Interviewer: What is the target, and where is the site?

Designer: It is LtrA, a group II intron-encoded protein from Streptomyces, or possibly one domain of it. The site is mostly helical, a hydrophobic patch with charged residues around it.

Interviewer: The target sequence is: MGWGGGRFDDLYNFVADPGFLLVAWDRVRGNKGSRTAGVDGRTARSVEAGQGVEDFLGGLRSQLKDRSFRPLPVRERMIPKAGGKLRRLGIATVTDRVVQASLKLVLEPIFEGLRS

The starting binder is this nanobody: EVQLLESGGGLVQPGGSLRLSCAASGRTSSLYMVGWFRQAPGKGREFVATIYLAFNEPYYGDSVKGRFTISRDNSKNTAYLQMNSLRAEDTAVYYCAASSTPSIRRARPDSYNYWGQGTQVTVSS

Co-folded model of the target and the binder:
Amino acid sequence: MGWGGGRFDDLYNFVADPGFLLVAWDRVRGNKGSRTAGVDGRTARSVEAGQGVEDFLGGLRSQLKDRSFRPLPVRERMIPKAGGKLRRLGIATVTDRVVQASLKLVLEPIFEGLRS
Amino acid sequence: EVQLLESGGGLVQPGGSLRLSCAASGRTSSLYMVGWFRQAPGKGREFVATIYLAFNEPYYGDSVKGRFTISRDNSKNTAYLQMNSLRAEDTAVYYCAASSTPSIRRARPDSYNYWGQGTQVTVSS
Repeated sequence: MGWGGGRFDDLYNFVADPGFLLVAWDRVRGNKGSRTAGVDGRTARSVEAGQGVEDFLGGLRSQLKDRSFRPLPVRERMIPKAGGKLRRLGIATVTDRVVQASLKLVLEPIFEGLRS
Repeated sequence: EVQLLESGGGLVQPGGSLRLSCAASGRTSSLYMVGWFRQAPGKGREFVATIYLAFNEPYYGDSVKGRFTISRDNSKNTAYLQMNSLRAEDTAVYYCAASSTPSIRRARPDSYNYWGQGTQVTVSS
């Protein structure tokens, strides 16, 4: 809980902001691992080819504004690393990655302001 | 490449109305937002309004809220600015602007990479 009740509502509104969502989407579709799906089997590419970006982001914005958004579990993968050992990797859904990226965008100016 | 062409400017009395149009051509599917800025003589470009195309959601500068309405027609690749209750201080060259890069800074001119030539709006008795 980091914020008061009214300020938590403001955070949802900022995370749902069209500018933040569009920048978040662009970042997610361009990141390493963008072709790797989470538990729902969707990637940025499959969203673009099927549902379409406008409907996807519009639906997400609606869920954020009405507080119905719920993240899904990460998909766990074991990947090789040096020495024949395995590393555990958690893969979020593309939807959850967009929300995480938007939240990071909202919070970055606050942290940068504290440093000045 | 995107080209923007404004129309609808002119001379109007205080309290009057005008509707500006911005026709976009070229790679318009690459655009994230289309909006309007204005520049009075001796001043910098002031944010007027923008609309996020994916959400059909408008945002306004404080000086025009409640008086101006931005909208768009996707079938014609055209954005509109309805200006009501015009005042002398609304006199300016109005520029259509568009961005093919997403930005959180919707009110900054440097967030827009395509610009029209401008259309003059003069509010005078």

How do they meet?

Designer: Numbering runs sequentially along each chain, with no antibody scheme. The nanobody's CDR2 covers target P18 and L22 and reaches R61, CDR3 lies along the target from D17 to D26, and CDR1 meets target L22 and R29. Every verdict on binding, like every structure, comes from prediction rather than measurement.

Interviewer: The first step is I104->T. What happens?

Designer: Binder I104, in CDR3, rests on target G19 and F20. The variant is a better predicted binder and becomes the parent sequence. T104 touches target F20 and V23, while binder F55 loses contact with target L21. A smaller, more polar side chain may fit this spot more easily.

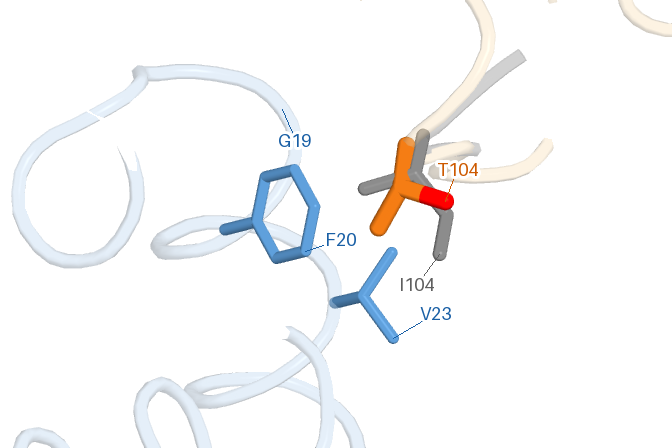
I104->T beside target G19, F20 and V23, with the old side chain gray, the new one orange and target residues blue. These views use one predicted model apiece and draw its polar contacts as dashes; the text goes by what most predictions agree on, which may be fewer bonds.

Interviewer: What about Y52->H?

Designer: Binder Y52, in CDR2, lies across target P18, G19 and L22. With histidine, the design is a far poorer predicted binder, so tyrosine stays. No reliable placement on the target emerges. The smaller, more polar ring probably cannot cover the surface that the target's glycine leaves open.

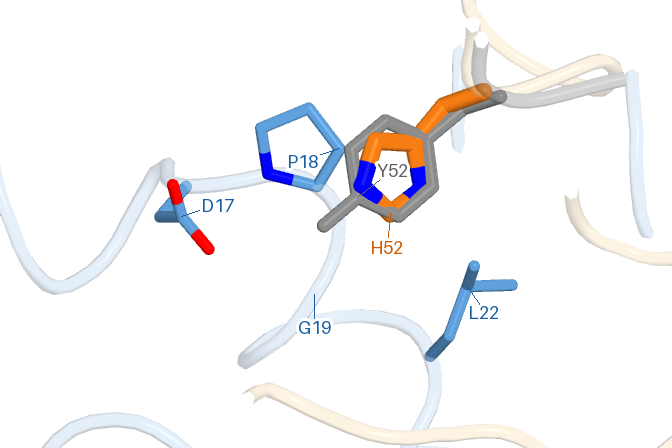
Y52->H with target D17, P18, G19 and L22.

Interviewer: And A54->K?

Designer: Binder A54, also in CDR2, touches target E54. The result is neither a better nor a poorer predicted binder, and the edit is not kept. Lysine still touches target E54, and binder F55 regains target L21. No salt bridge appears, which may be why the opposite charge brings no benefit.

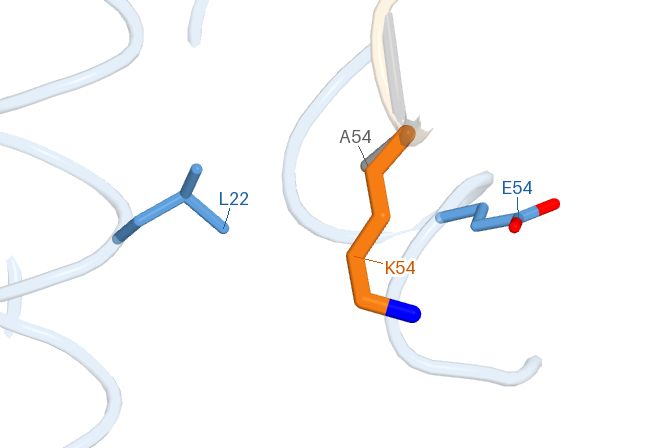
A54->K near target L22 and E54.

Interviewer: What does T104->E do?

Designer: Binder T104 sits against target F20 and V23. This variant is about as good a predicted binder as the parent sequence, which keeps threonine. Glutamate contacts target G19 and F20, as isoleucine did. The position seems to tolerate polar side chains, though contacts alone do not explain the ranking.

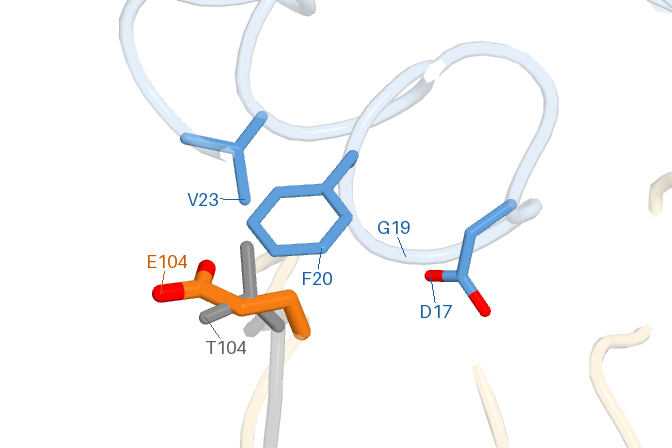
T104->E among target D17, G19, F20 and V23.

Interviewer: How does P102->N fare?

Designer: Binder P102, in CDR3, nestles against target L22, V23 and D26. The edit gives a much poorer predicted binder and is dropped. The nanobody's position becomes uncertain, perhaps because a polar amide is a poor partner for the target's leucine and valine.

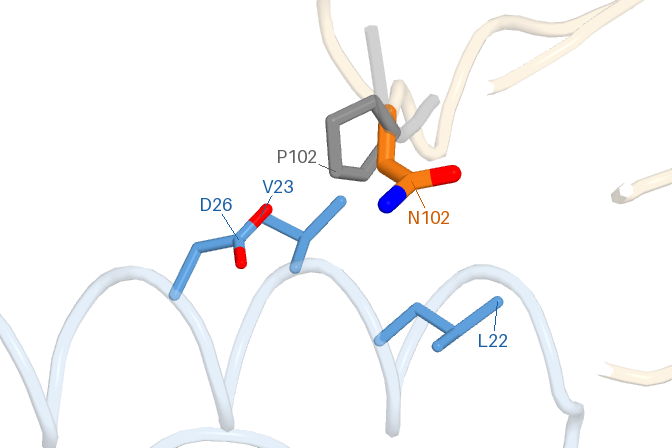
P102->N with target L22, V23 and D26.

Interviewer: What comes of Y32->L?

Designer: In the parent sequence, Y32 of CDR1 leans on target L22. The leucine version is a better predicted binder and is carried forward along with T104. Binder L32 makes no consistent target contact, so the contacts do not explain the gain.

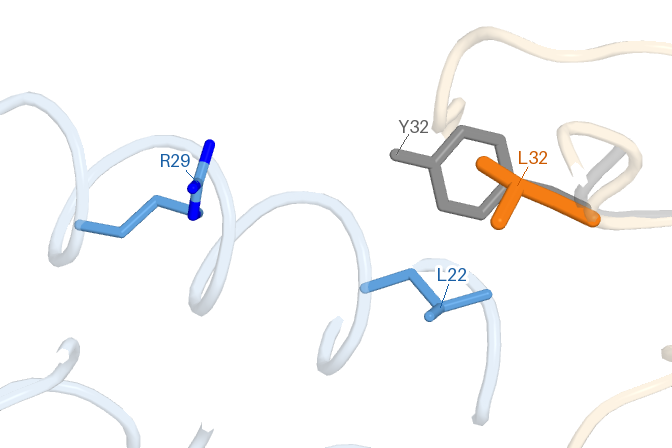
Y32->L near target L22 and R29.

Interviewer: The next step is A54->Y. How does it compare?

Designer: Binder A54 reaches only target E54. Tyrosine makes this a better predicted binder, and it joins the parent sequence. Y54 lies against target L22, V53 and E54. Elsewhere, binder L32 now meets target L22, and binder E57 meets target P18. The ring plausibly fills space between two helical stretches that alanine leaves empty.

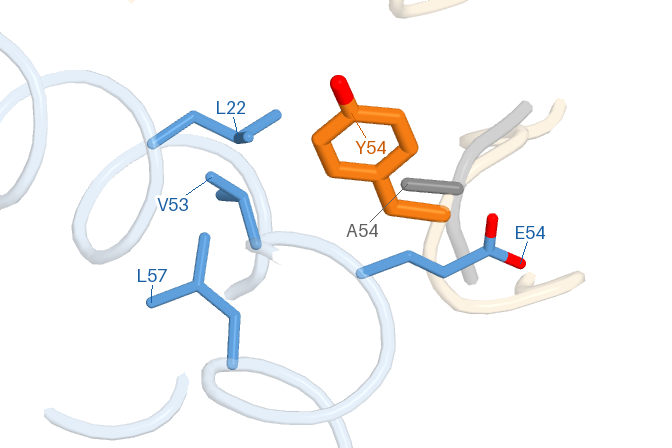
A54->Y beside target L22, V53, E54 and L57.

Interviewer: And Y54->D?

Designer: Binder Y54 spans target L22, V53 and E54. A far poorer predicted binder results, so the parent sequence stands. Aspartate touches only target E54, putting two negative charges close together. Repulsion probably compounds the loss of hydrophobic contact.

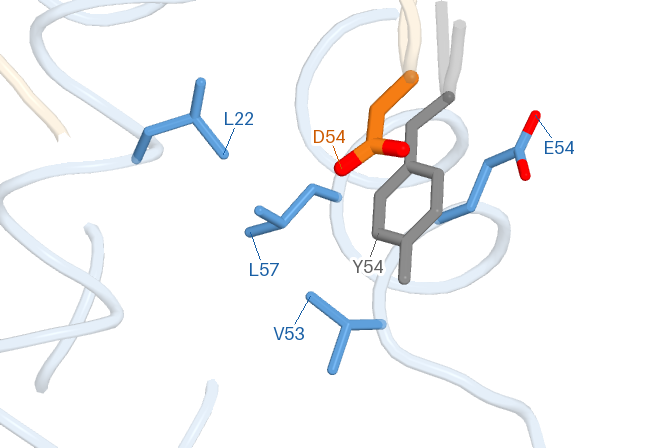
Y54->D with target L22, V53, E54 and L57.

Interviewer: What happens with Y59->P?

Designer: Binder Y59, in CDR2, rests against target P18. The variant is a much poorer predicted binder and is set aside. It has no dependable docked arrangement. Proline removes both the aromatic ring and a backbone hydrogen-bond donor, so either lost contact or a distorted strand could be responsible.

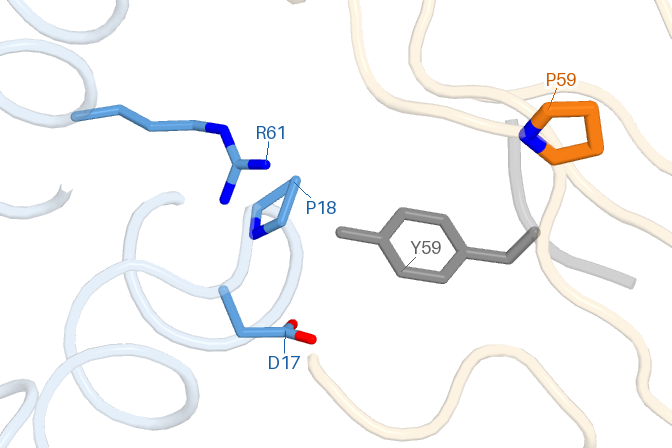
Y59->P, overlaid on the parent sequence's pose, with target D17, P18 and R61.

Interviewer: What about S103->L?

Designer: Binder S103, in CDR3, only grazes target G19 and V23. With leucine it is a far poorer predicted binder, and serine remains. Leucine makes the same faint contacts, so they leave the drop unexplained. One possibility is that its bulk disturbs the loop.

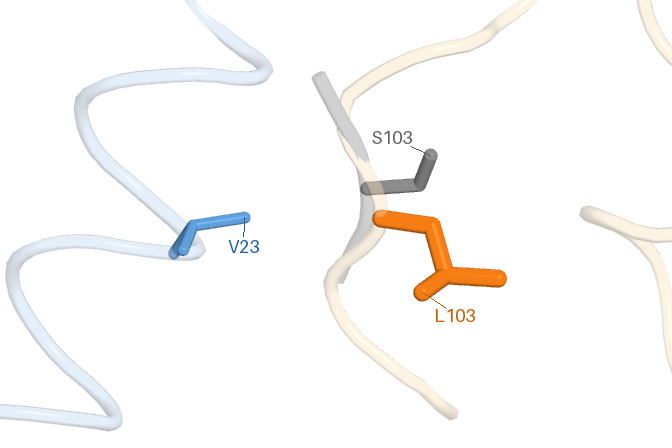
S103->L next to target V23.

Interviewer: How does Y52->L turn out?

Designer: Binder Y52 still covers target P18, G19 and L22. This is a much poorer predicted binder than the parent sequence, and the edit is discarded. The complex cannot be modelled with confidence. Taken with histidine, this suggests that neither a small ring nor hydrophobicity alone replaces tyrosine's broad face.

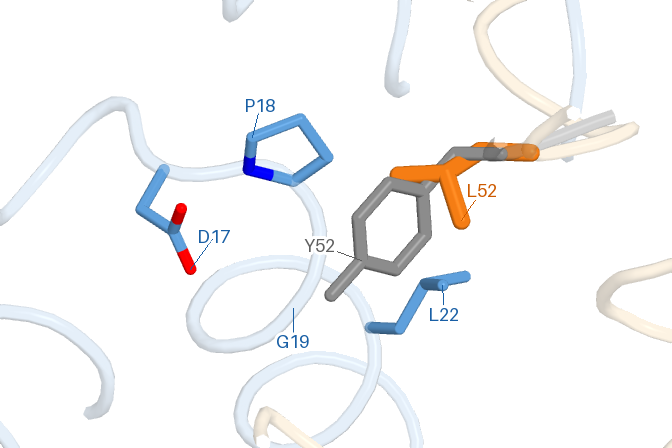
Y52->L beside target D17, P18, G19 and L22.

Interviewer: And the edit Y54->I?

Designer: The binder's tyrosine contacts target L22, V53 and E54. Isoleucine yields a poorer predicted binder and is not adopted. It touches the same residues, and binder Y59 gains a hydrogen bond to target R61. However, binder L32 loses target L22, and binder E57 loses target P18. The branched side chain may seat the neighbouring loops less well than a flat ring.

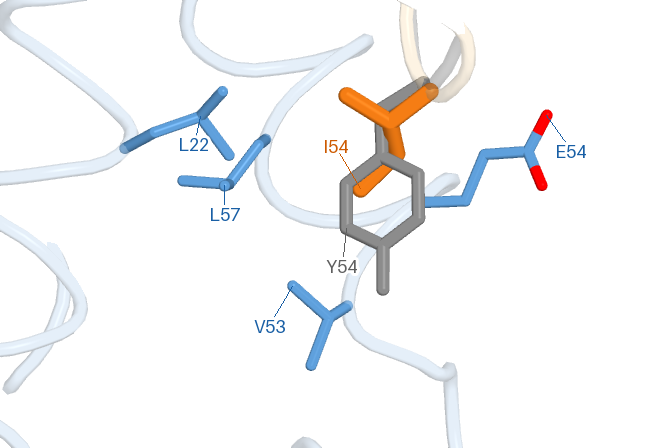
Y54->I among target L22, V53, E54 and L57.

Interviewer: What does Y54->N give?

Designer: Again the edit replaces the ring lying on target L22, V53 and E54. The design is a poorer predicted binder, so tyrosine is retained. Asparagine only brushes target L22 and E54. The setback is smaller than with aspartate, consistent with losing contact without adding repulsion.

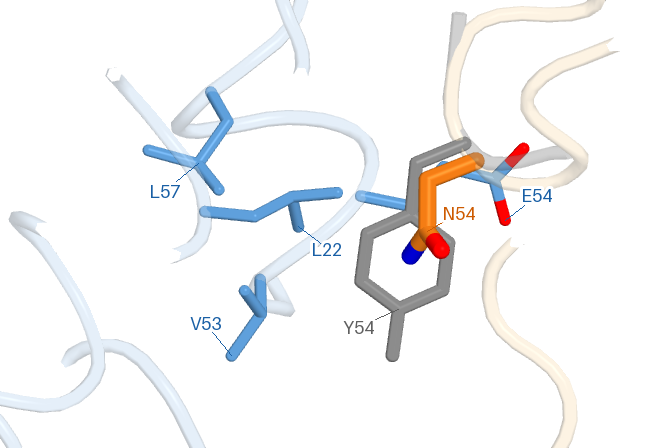
Y54->N near target L22, V53, E54 and L57.

Interviewer: How about F55->L?

Designer: Binder F55, in CDR2, sits among target P18, L21, L22, L57, G58 and R61. Leucine leaves a far poorer predicted binder, and the parent sequence is unchanged. No trustworthy binding geometry emerges. Although hydrophobic, leucine probably lacks the size and flat shape to fill this pocket.

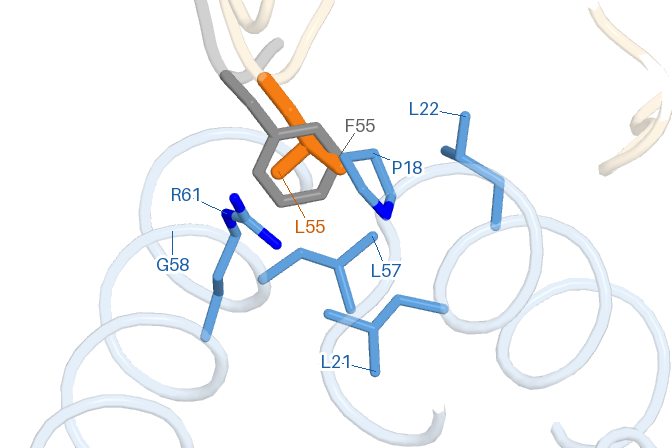
F55->L with target P18, L21, L22, L57, G58 and R61.

Interviewer: What follows from Y52->P?

Designer: The edit removes the binder's ring from target P18, G19 and L22. The outcome is a much poorer predicted binder, which is not taken forward. Its placement is unresolved. Proline presumably shares the coverage problem of histidine and leucine, and may also bend CDR2.

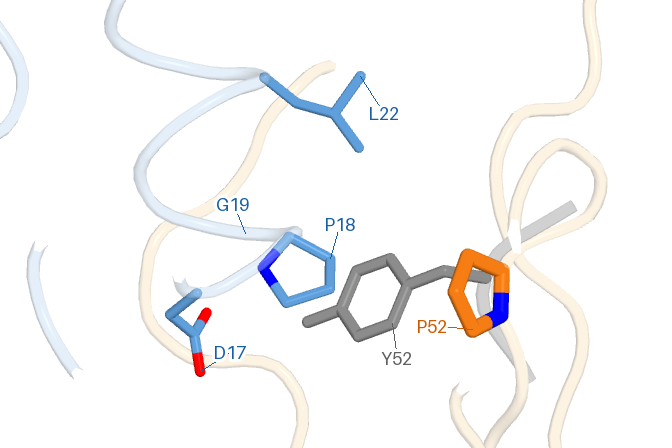
Y52->P, superimposed on the parent sequence's pose, with target D17, P18, G19 and L22.

Interviewer: And P102->A?

Designer: Binder P102 touches target L22, V23 and D26. The alanine variant is a comparable predicted binder, and the parent sequence keeps proline. Alanine holds on to target L22 and V23 but not D26. That suggests a small nonpolar contact matters more here than proline's rigidity.

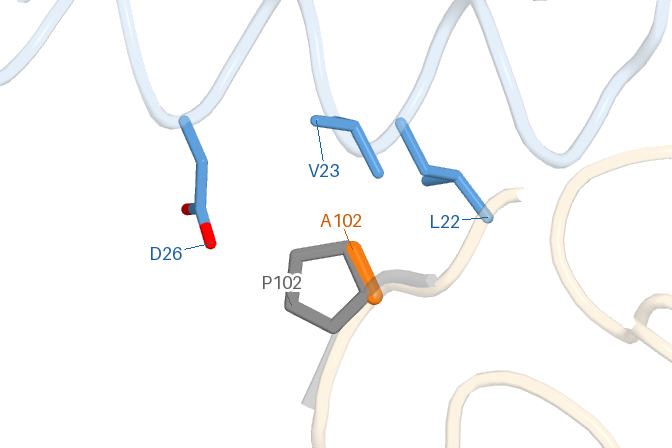
P102->A beside target L22, V23 and D26.

Interviewer: What does P102->N do in the present parent sequence?

Designer: Binder P102 has the same partners as before, target L22, V23 and D26. Once more the variant is a far poorer predicted binder and is rejected. Asparagine has no lasting target contact, though binder S103 gains a hydrogen bond to the backbone of target G19. Since alanine is tolerated, the amide's polarity or shape is a likelier cause than the missing ring.

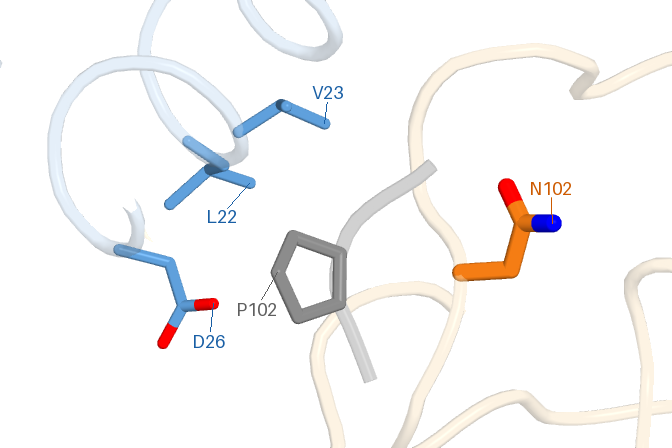
P102->N in the updated parent sequence, with target L22, V23 and D26.

Interviewer: Which design comes out best overall?

Designer: The one carrying I104->T + Y32->L + A54->Y. It is a far better predicted binder than the starting nanobody, and its interface is modelled with confidence.

Its sequence is: EVQLLESGGGLVQPGGSLRLSCAASGRTSSLLMVGWFRQAPGKGREFVATIYLYFNEPYYGDSVKGRFTISRDNSKNTAYLQMNSLRAEDTAVYYCAASSTPSTRRARPDSYNYWGQGTQVTVSS

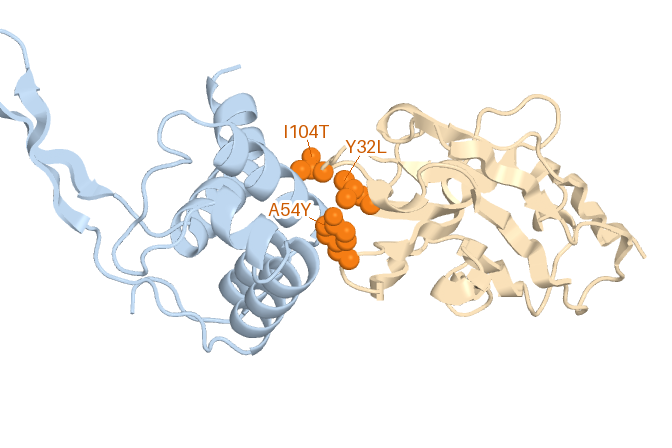
The whole final complex, with the target pale blue, the binder pale orange and the side chains that differ from the start as orange spheres.

Interviewer: What does this target want from a binder?

Designer: The predictions favor aromatic side chains in CDR2 over the hydrophobic patch around target P18 and L22. Binder Y52 covers target G19, binder F55 fills the pocket reaching target L57, binder Y54 extends to target V53, and binder Y59 flanks target P18. Salt bridges join binder E57 to target R61 and binder R106 to target D17, though no step tests them.

In CDR3, they favor a small nonpolar residue at 102, either proline or alanine, serine over leucine at 103, and threonine at 104, where glutamate does about as well. In CDR1, leucine is preferred to tyrosine at 32, for unclear reasons.

For predicted binding, avoid trading the binder's CDR2 aromatics for smaller side chains, even hydrophobic ones, and keep proline out of its positions 52 and 59. Avoid asparagine at binder position 102, and aspartate at binder position 54, where it faces the negative charge of target E54.